The target is a DUF3861 family protein from Hyphomicrobiales, or possibly one domain of it.

Target sequence: MSKPVPDKAEVALEYPDKFYVGTFERSSRFEAHLEPSGLALTLERPGAEDVRKSIHLHLHYGLLAAILKEIATGVAALPGDDSLHRDQLREAVTALHDSLRTP

Starting antibody Fv, with heavy (H:) and light (L:) chains each numbered sequentially: VH: QVQLLESGGGLVQPGRSLRLSCAASGFNLDYYAMHWVRQPPGKGLEWVSGSFLNGDFQVYADSVKGRFTISRDSAKNSLHLQMNSLRVEDTALYYCAKDANNYYDSDSSYLGFDIWGQGTMVTVSS VL: AIRMTQSPSSLSASVGDRVTITCRASQSIDDELNWYQQKPGKAPNLLIYAASSLQSGVPSRFSGSGSGTDFTLTISSLQPEDFATYYCQQDDGVPWTFGGGTKVEIK

Computed backbone of the complex, before any changes:
């Protein structure tokens, strides 16, 4: 089901007269699963109903694919001395690529 | 040695503009959420504006929204506050404050303002 | 915006006294509450973050407690250097807001 966030997400939301800024870090949880239309992604800061915060995104496959292409373009902009994060991304993308090859 | 040094305050008439600056030394300002907090003479603290998500997102208190603009200058390692259409109620000592949250540190979060400058005084009067 | 109500607005105390200051939020903010000390003519100084965590370099006579809407700053044995104004501040919801302050004066 949901898993602990391994590091951090920072989230900002703006609409006409409201703002939200917050972090979802190691005490937070995430869930990511595929459904027929795309990726369902959740971030949650646990707590009682009046303090719990959650983000729910449903990214249809066309948008998800477009985002992945933009990530590929952006990898060249990563600092050359950040091999740890490059390796983490490489391992994850390799796993995704291998899984997509399975009929 | 970590410090913040504000400048640019002064006496101005209502409707005029001022630009405040905050020079950071001992740390890279771009890594942290940064804030302006003001204090009218003899009164309490009021959060004015913040720069979040490594400078990608700025928020303002309702009392200054549309008139004030927070910005960063990475080359000078400085934070700025452009104050337009100044009002008498903007009279205050303006502090620059560093947030504990380092954008690149996955173990950090918004945990208060750990470094403050000495403030620069803005007086708006006829 | 989340309103922060501090009480008392001022108090008089003697060196060695136990001092308690309260802060109430208009809605639950979990533990997203910070405390600052400000001496006359000086910038504020962070004492407590996340309701109860002591900032580096702050004496252990300072402590914070509470969650949800009700929070307390306690000075277990007041020292001469503790005469100052204390502010609470929430960072759960933007705009971030401060309490009105509590001035601690020598009796």
């Amino acid at each position: 089901m949901s898993k602990p966030v391994p590091d951090k997400a920072e989230v900002a939301l703006e609409y006409p007269d409201k703002f939200y800024v917050g972090t979802f870090e190691r005490s937070s949880r995430f869930e990511a699963h595929l459904e027929p239309s795309g990726l369902a992604l959740t971030l949650e800061r646990p707590g009682a109903e009046d303090v719990r915060k959650s983000i729910h995104l449903h990214l249809h496959y066309g948008l998800l694919a477009a985002i992945l292409k933009e990530i590929a373009t952006g990898v060249a902009a990563l600092p050359g001395d950040d091999s740890l994060h490059r390796d983490q991304l490489r391992e994850a993308v390799t796993a995704l690529h291998d899984s997509l090859r399975t009929p | 040695q970590v410090q913040l040094l504000e400048s640019g305050g002064g006496l101005v008439q209502p409707g005029r503009s001022l630009r405040l600056s905050c020079a950071a030394s001992g740390f890279n300002l771009d890594y942290y959420a940064m804030h302006w907090v003001r204090q009218p003479p003899g009164k309490g603290l009021e959060w004015v504006s913040g720069s979040f998500l490594n400078g990608d997102f700025q928020v303002y208190a309702d009392s200054v929204k549309g008139r004030f603009t927070i910005s960063r200058d990475s080359a000078k390692n400085s934070l700025h506050l452009q104050m337009n259409s100044l009002r008498v109620e903007d009279t205050a000592l303006y502090y620059c404050a560093k947030d504990a949250n380092n954008y690149y540190d996955s173990d950090s979060s918004y945990l208060g303002f750990d470094i403050w400058g000495q403030g620069t005084m803005v007086t708006v009067s006829s | 915006a989340i309103r922060m109500t501090q009480s008392p607005s001022s108090l008089s105390a003697s060196v060695g006294d136990r001092v308690t200051i309260t802060c109430r939020a208009s809605q639950s903010i979990d533990d997203e509450l910070n405390w600052y000390q400000q001496k006359p003519g000086k910038a504020p100084n962070l004492l407590i973050y996340a309701a109860s965590s002591l900032q580096s370099g702050v004496p252990s006579r300072f402590s914070g407690s509470g969650s949800g809407t009700d929070f307390t700053l306690t000075i277990s044995s007041l020292q001469p250097e503790d005469f100052a104004t204390y502010y609470c501040q929430q960072d759960d919801g933007v705009p971030w807001t401060f309490g009105g302050g509590t001035k601690v004066e020598i009796k």

Every structure and every shift in binding described here comes from prediction, not measurement.

Round 1 pairs H:F57Y in CDR-H2 with H:N102R in CDR-H3. The starting design has no reliable placement on the target, so neither old residue has known partners. With these changes, binding is presumably reduced. The variant's position is just as uncertain, leaving no contacts to explain the result, and the starting design remains the current lead.

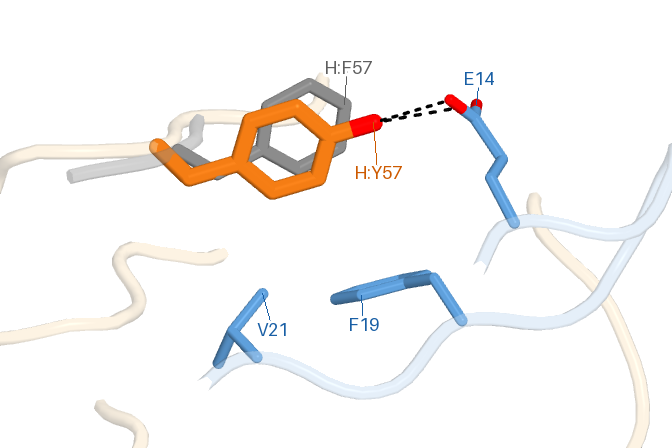
H:F57Y near target Glu14, Phe19 and Val21, with the old side chain overlaid in gray, the new one in orange and target residues in blue. Each close-up shows one of several predicted models, with close polar atoms joined by dashes; a bond that most other predictions lack is treated as absent in the text.

Round 2 combines H:V59K in CDR-H2 with L:D30A in CDR-L1, again at positions without known partners. The predicted verdict is a gain, and both are carried forward. A defined interface appears: H:Lys59 forms a salt bridge with Glu14 and lies against it and Phe19, while L:Ala30 touches Val51 (unprefixed residues are the target's). The charge pair may anchor the binder, though this round cannot separate the two changes.

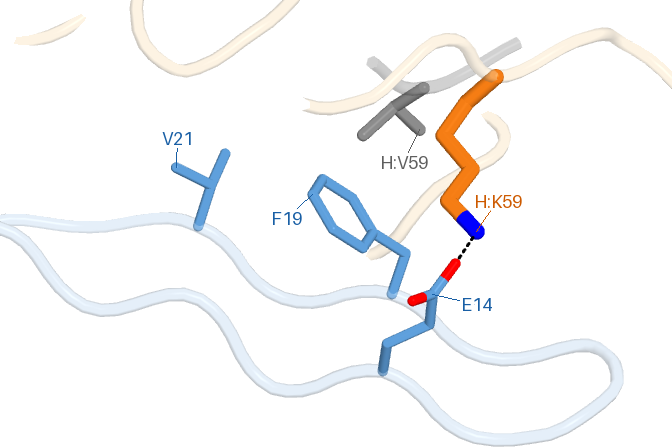
H:V59K with target Glu14, Phe19 and Val21.

Round 3 tries H:N102W, where the asparagine makes a backbone hydrogen bond to Lys8 in a target loop. Computed binding comes out far weaker than for the current lead. The binder loses its clear placement, perhaps because the bulky indole keeps CDR-H3 from approaching Lys8.

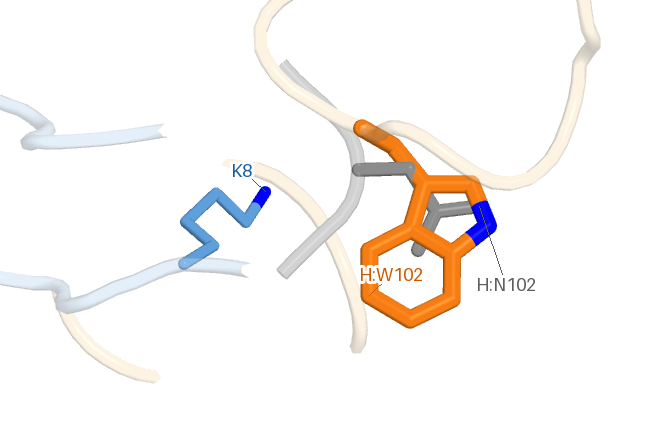
H:N102W overlaid beside target Lys8.

Round 4 makes H:K59L, replacing the lysine that pairs with Glu14 and touches Phe19. The predicted annotation is affinity-reducing, and no dependable pose emerges. Leucine offers a hydrocarbon surface but no charge, which suggests the salt bridge matters.

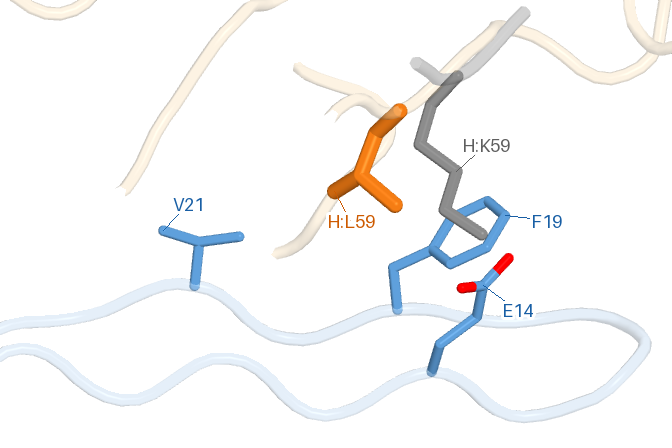
H:K59L with target Glu14, Phe19 and Val21.

Round 5 introduces L:V94D in CDR-L3. The valine rests on Phe19, a strand residue, and their backbones share a hydrogen bond. In this model, the change appears to leave the binder much worse at binding, with its position unresolved. A carboxylate against an aromatic ring probably costs hydration and may disturb the backbone pairing.

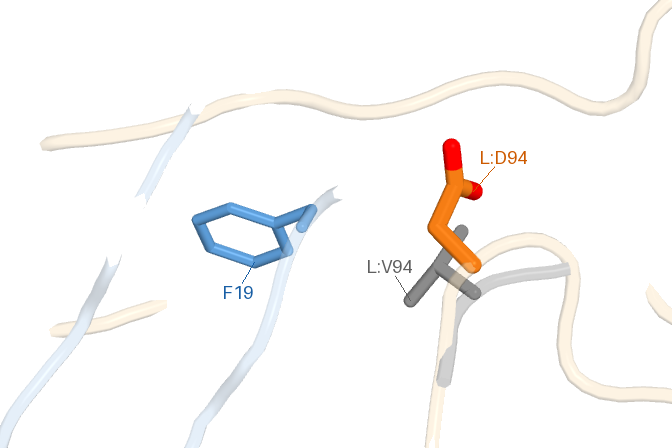
L:V94D with target Phe19.

Round 6 joins H:F57N with L:A30K. H:Phe57 covers Ala12, Glu14 and Phe19, and L:Ala30 meets Val51. For predicted binding, the pair is strongly detrimental, and the docking becomes uncertain. Both changes put polar groups into packing contacts, so either could be responsible.

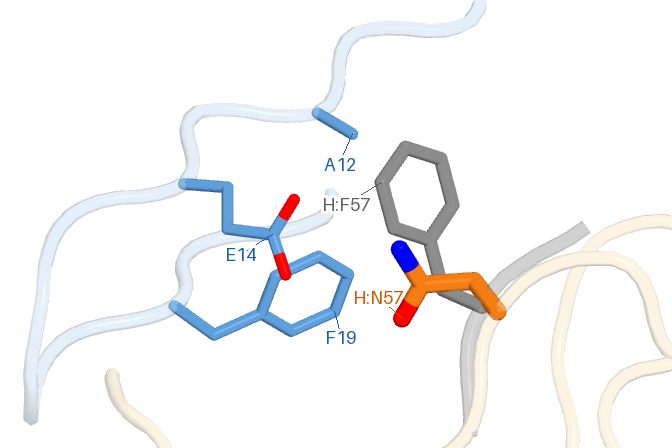
H:F57N overlaid near target Ala12, Glu14 and Phe19.

Round 7 alters CDR-H3 with H:S108F and H:S109G. The first serine has a backbone hydrogen bond to Lys8, and the second only grazes Thr23 and Glu25. With both applied, binding is presumably much reduced. No firm pose remains; added bulk, added flexibility or both may unsettle the loop.

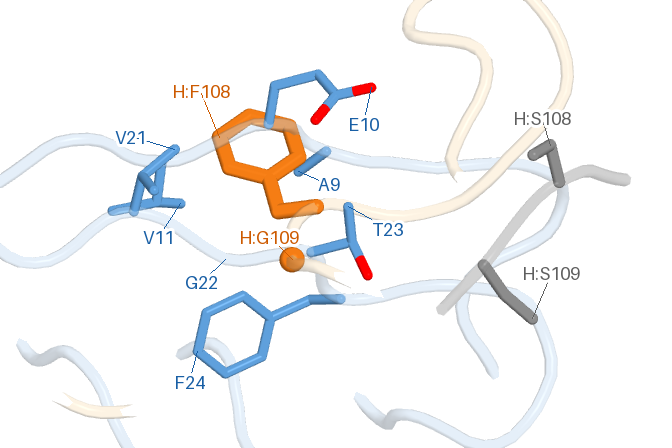
H:S108F and H:S109G overlaid near target Glu10, Val21, Gly22 and Thr23.

Round 8 tests H:F52L in CDR-H2, whose ring sits against Phe19 and Val21. The predicted verdict is neutral, and the change is not kept. Leucine holds Phe19 but loses Val21, and H:Lys59 stops packing against Glu14. Meanwhile H:Ser106, H:Ser108 and H:Ser109 gain hydrogen bonds to Arg26, Lys8 and Thr23, respectively, which may offset those losses.

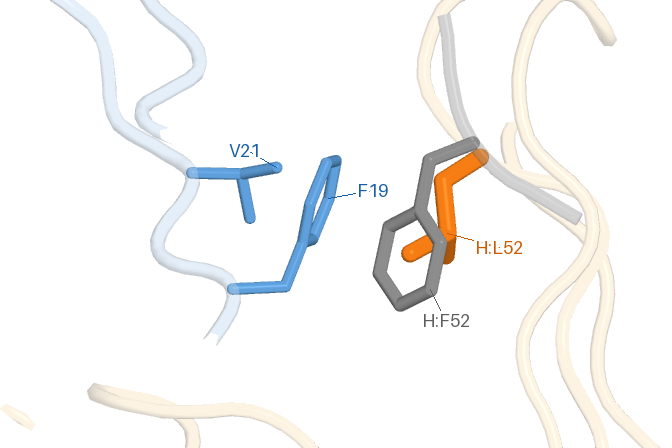
H:F52L with target Phe19 and Val21.

Round 9 makes H:Y103D, at a CDR-H3 tyrosine lying against Glu10. Modelled binding comes out far weaker than for the current lead, with no trustworthy placement. The likely cost is twofold: the ring's surface is gone, and a negative charge now faces another.

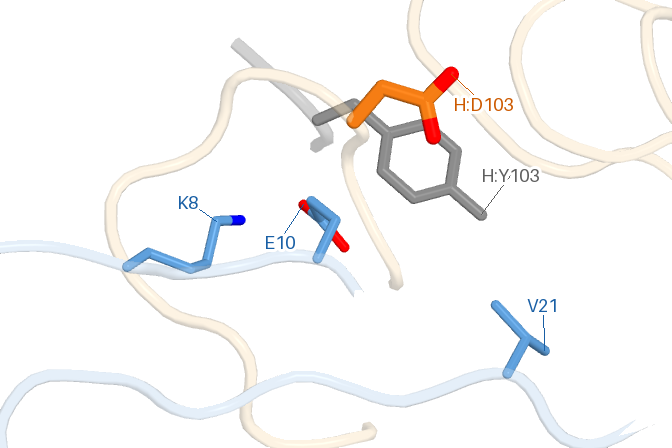
H:Y103D overlaid near target Lys8, Glu10 and Val21.

Round 10 applies H:F57V alone to the ring spanning Ala12, Glu14 and Phe19. The predicted annotation is affinity-reducing, and the pose is again unclear. Valine is hydrophobic but probably too short to cover these strand residues.

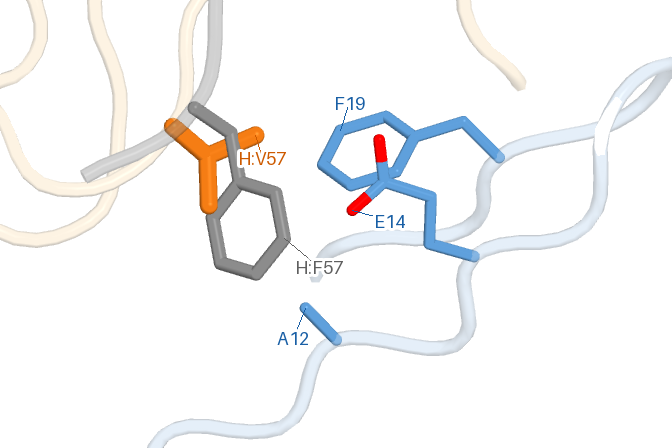
H:F57V with target Ala12, Glu14 and Phe19.

Round 11 tries H:S109A, at the serine that brushes Thr23 and Glu25. In this model, it appears to leave the binder worse at binding, with no settled position. Such faint contacts hardly explain the result; the hydroxyl may help shape the loop.

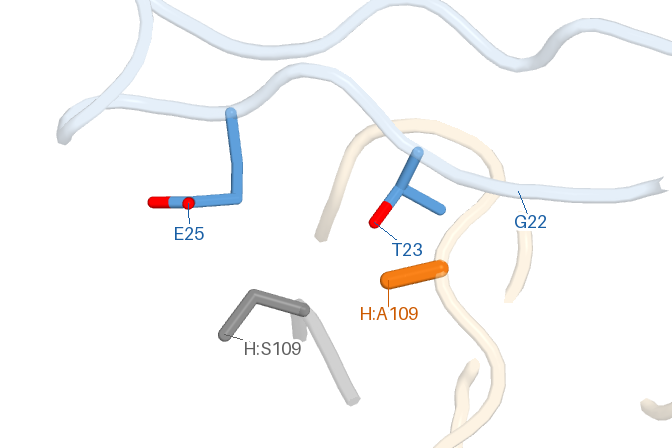
H:S109A overlaid near target Gly22, Thr23 and Glu25.

Round 12 introduces L:G93D in CDR-L3, where glycine makes only glancing contact with Phe19. For predicted binding, the change is beneficial, and it joins the current lead. L:Asp93 lies against Lys18 and hydrogen-bonds to the Phe19 backbone. L:Asp92 gains a salt bridge to Lys18 and L:Glu32 a hydrogen bond to Tyr20, although H:Lys59 loses its packing against Glu14. An acid plausibly suits this spot because it finds both a backbone donor and a positive neighbor.

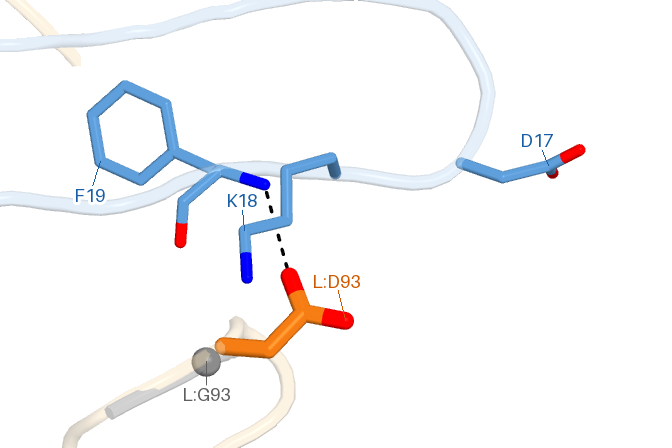
L:G93D with target Asp17, Lys18 and Phe19.

Round 13 makes H:K59S, removing the lysine that bridges to Glu14 and leans on Phe19. With it applied, binding is presumably greatly reduced, and the pose is no longer defined. Since neither serine nor leucine substitutes, the position seems to need lysine's charge and reach.

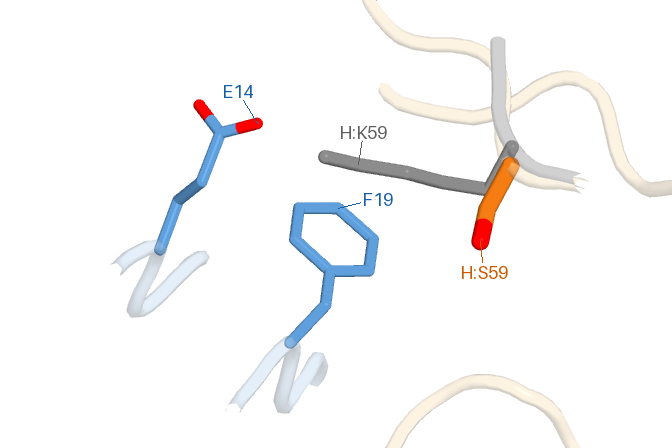
H:K59S overlaid near target Glu14 and Phe19.

Round 14 tests H:S109R. The serine now has a backbone hydrogen bond to Thr23 and rests against Glu25. The predicted verdict is a large loss, without a reliable pose. Arginine might have paired with Glu25, but may not fit; together with the alanine result, this suggests a need for something both small and polar.

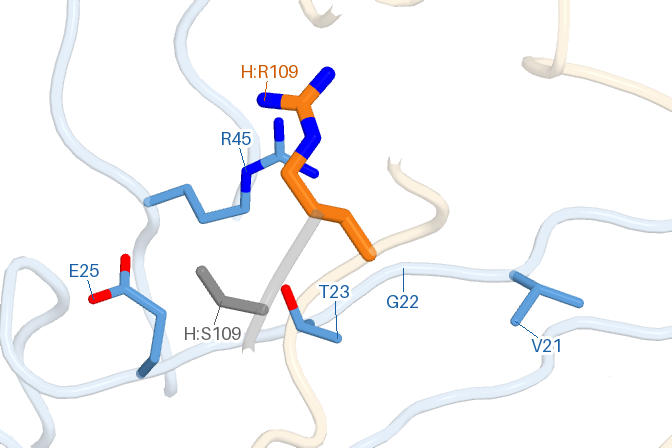
H:S109R overlaid near target Thr23, Glu25 and Arg45.

Round 15 combines L:E32W in CDR-L1 with L:D92S in CDR-L3. L:Glu32 hydrogen-bonds to Tyr20, pairs with Arg45 and touches Lys53, while L:Asp92 bridges to Lys18 and Lys53. Computed binding comes out far weaker than for the current lead, and the placement is lost. Removing two acids from this basic patch may be too much, or the tryptophan may simply crowd it.

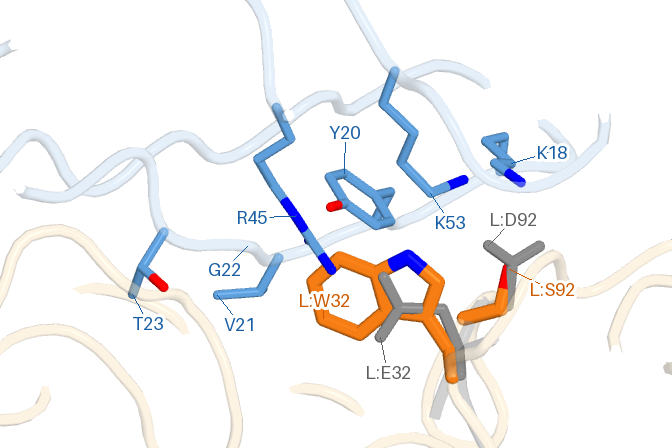
L:E32W and L:D92S overlaid near target Lys18, Tyr20, Arg45 and Lys53.

Round 16 makes H:L111K, at a CDR-H3 leucine that scarcely reaches Val21. The predicted annotation is affinity-enhancing, and the change enters the current lead. The lysine has no consistent target partner in this structure, so contacts do not explain the gain.

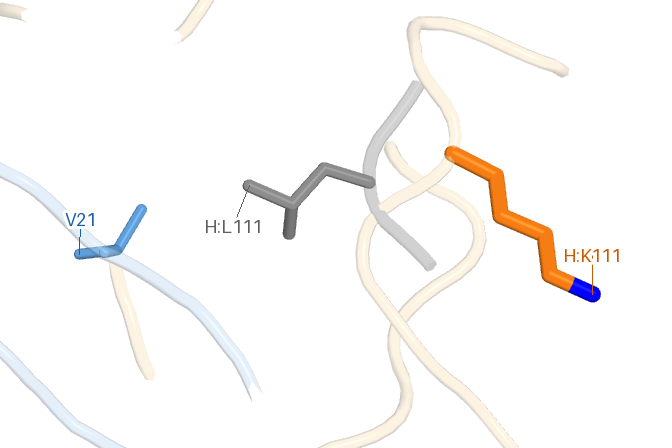
H:L111K with target Val21.

Round 17 pairs H:S108E with L:V94K. H:Ser108 hydrogen-bonds to Lys8 through backbone and side chain, and L:Val94 still packs and pairs backbones with Phe19. In this model, the changes appear to leave the binder much worse at binding, with no clear pose. Their effects cannot be separated, but the result fits the earlier hint that charge is unwelcome at L:Val94.

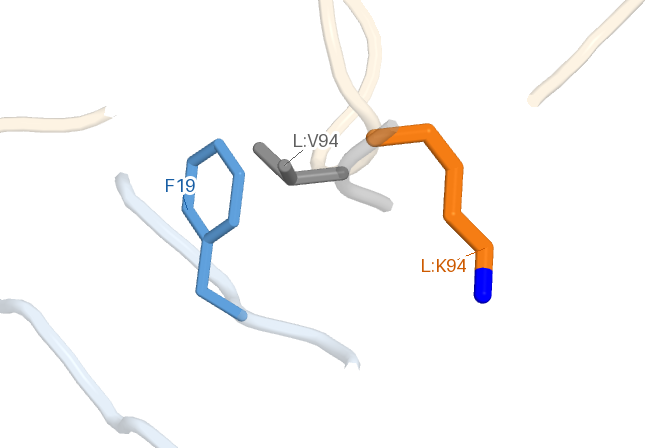
L:V94K with target Phe19.

Round 18 combines H:Y110H in CDR-H3 with L:D92I. The tyrosine lies along Val21, Gly22 and Thr23, and the aspartate bridges to Lys18 and Lys53. For predicted binding, the pair is beneficial, and both are kept. H:His110 has no lasting target contact, while L:Ile92 settles against Tyr20. H:Leu53 gains packing on Val21 and H:Ser109 on Thr23, but L:Glu32 loses its Arg45 bridge and Lys53 contact. Nonpolar packing may outweigh the lost charge pairs, though neither change can be credited alone.

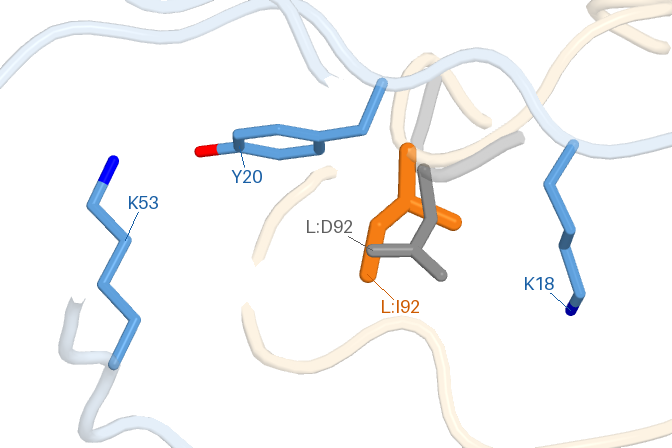
L:D92I with target Lys18, Tyr20 and Lys53.

This design is the best overall, with far better predicted binding than the start and a confidently modelled interface. It carries H:V59K, H:Y110H, H:L111K, L:D30A, L:D92I and L:G93D.

Final sequence: VH: QVQLLESGGGLVQPGRSLRLSCAASGFNLDYYAMHWVRQPPGKGLEWVSGSFLNGDFQKYADSVKGRFTISRDSAKNSLHLQMNSLRVEDTALYYCAKDANNYYDSDSSHKGFDIWGQGTMVTVSS VL: AIRMTQSPSSLSASVGDRVTITCRASQSIADELNWYQQKPGKAPNLLIYAASSLQSGVPSRFSGSGSGTDFTLTISSLQPEDFATYYCQQDIDVPWTFGGGTKVEIK

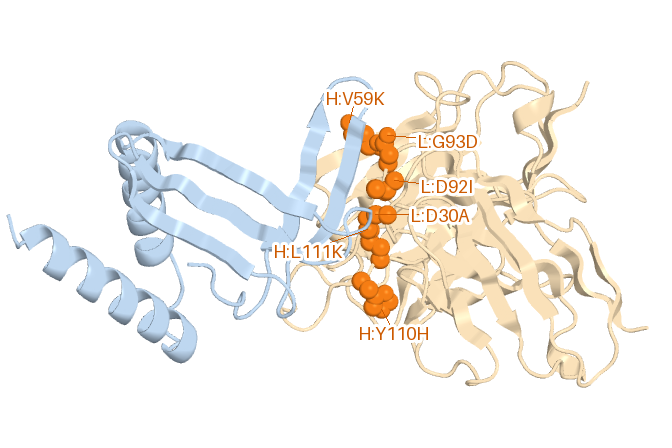
The final complex, with the target pale blue, the binder pale orange and side chains that differ from the start as orange spheres.

The predictions favor nonpolar cover over the target's strand residues Phe19, Tyr20 and Val21. H:Phe57, H:Phe52 and L:Val94 surround Phe19, L:Ile92 meets Tyr20, and H:Leu53 touches Val21. A large ring is preferred at H:Phe57, whereas H:Phe52 tolerates leucine. Backbone hydrogen bonds add to this core: L:Asp93 and L:Val94 bond to the Phe19 backbone and, in the final model, H:Lys111 to that of Val21.

Around the core, the models favor matched charges, above all H:Lys59 with Glu14 and L:Asp93 with Lys18. H:Asp107 with Arg26 and L:Asp31 with Arg45 also appear, though neither is tested. CDR-H3 seems best served by compact polar residues at H:Asn102, H:Ser108 and H:Ser109, which hydrogen-bond to Lys8 and Thr23, and by the H:Tyr103 ring against Glu10.

The predictions disfavor a neutral residue in place of H:Lys59, a charge at L:Val94, an acid at H:Tyr103, a smaller side chain at H:Phe57, and bulky replacements for those compact CDR-H3 residues.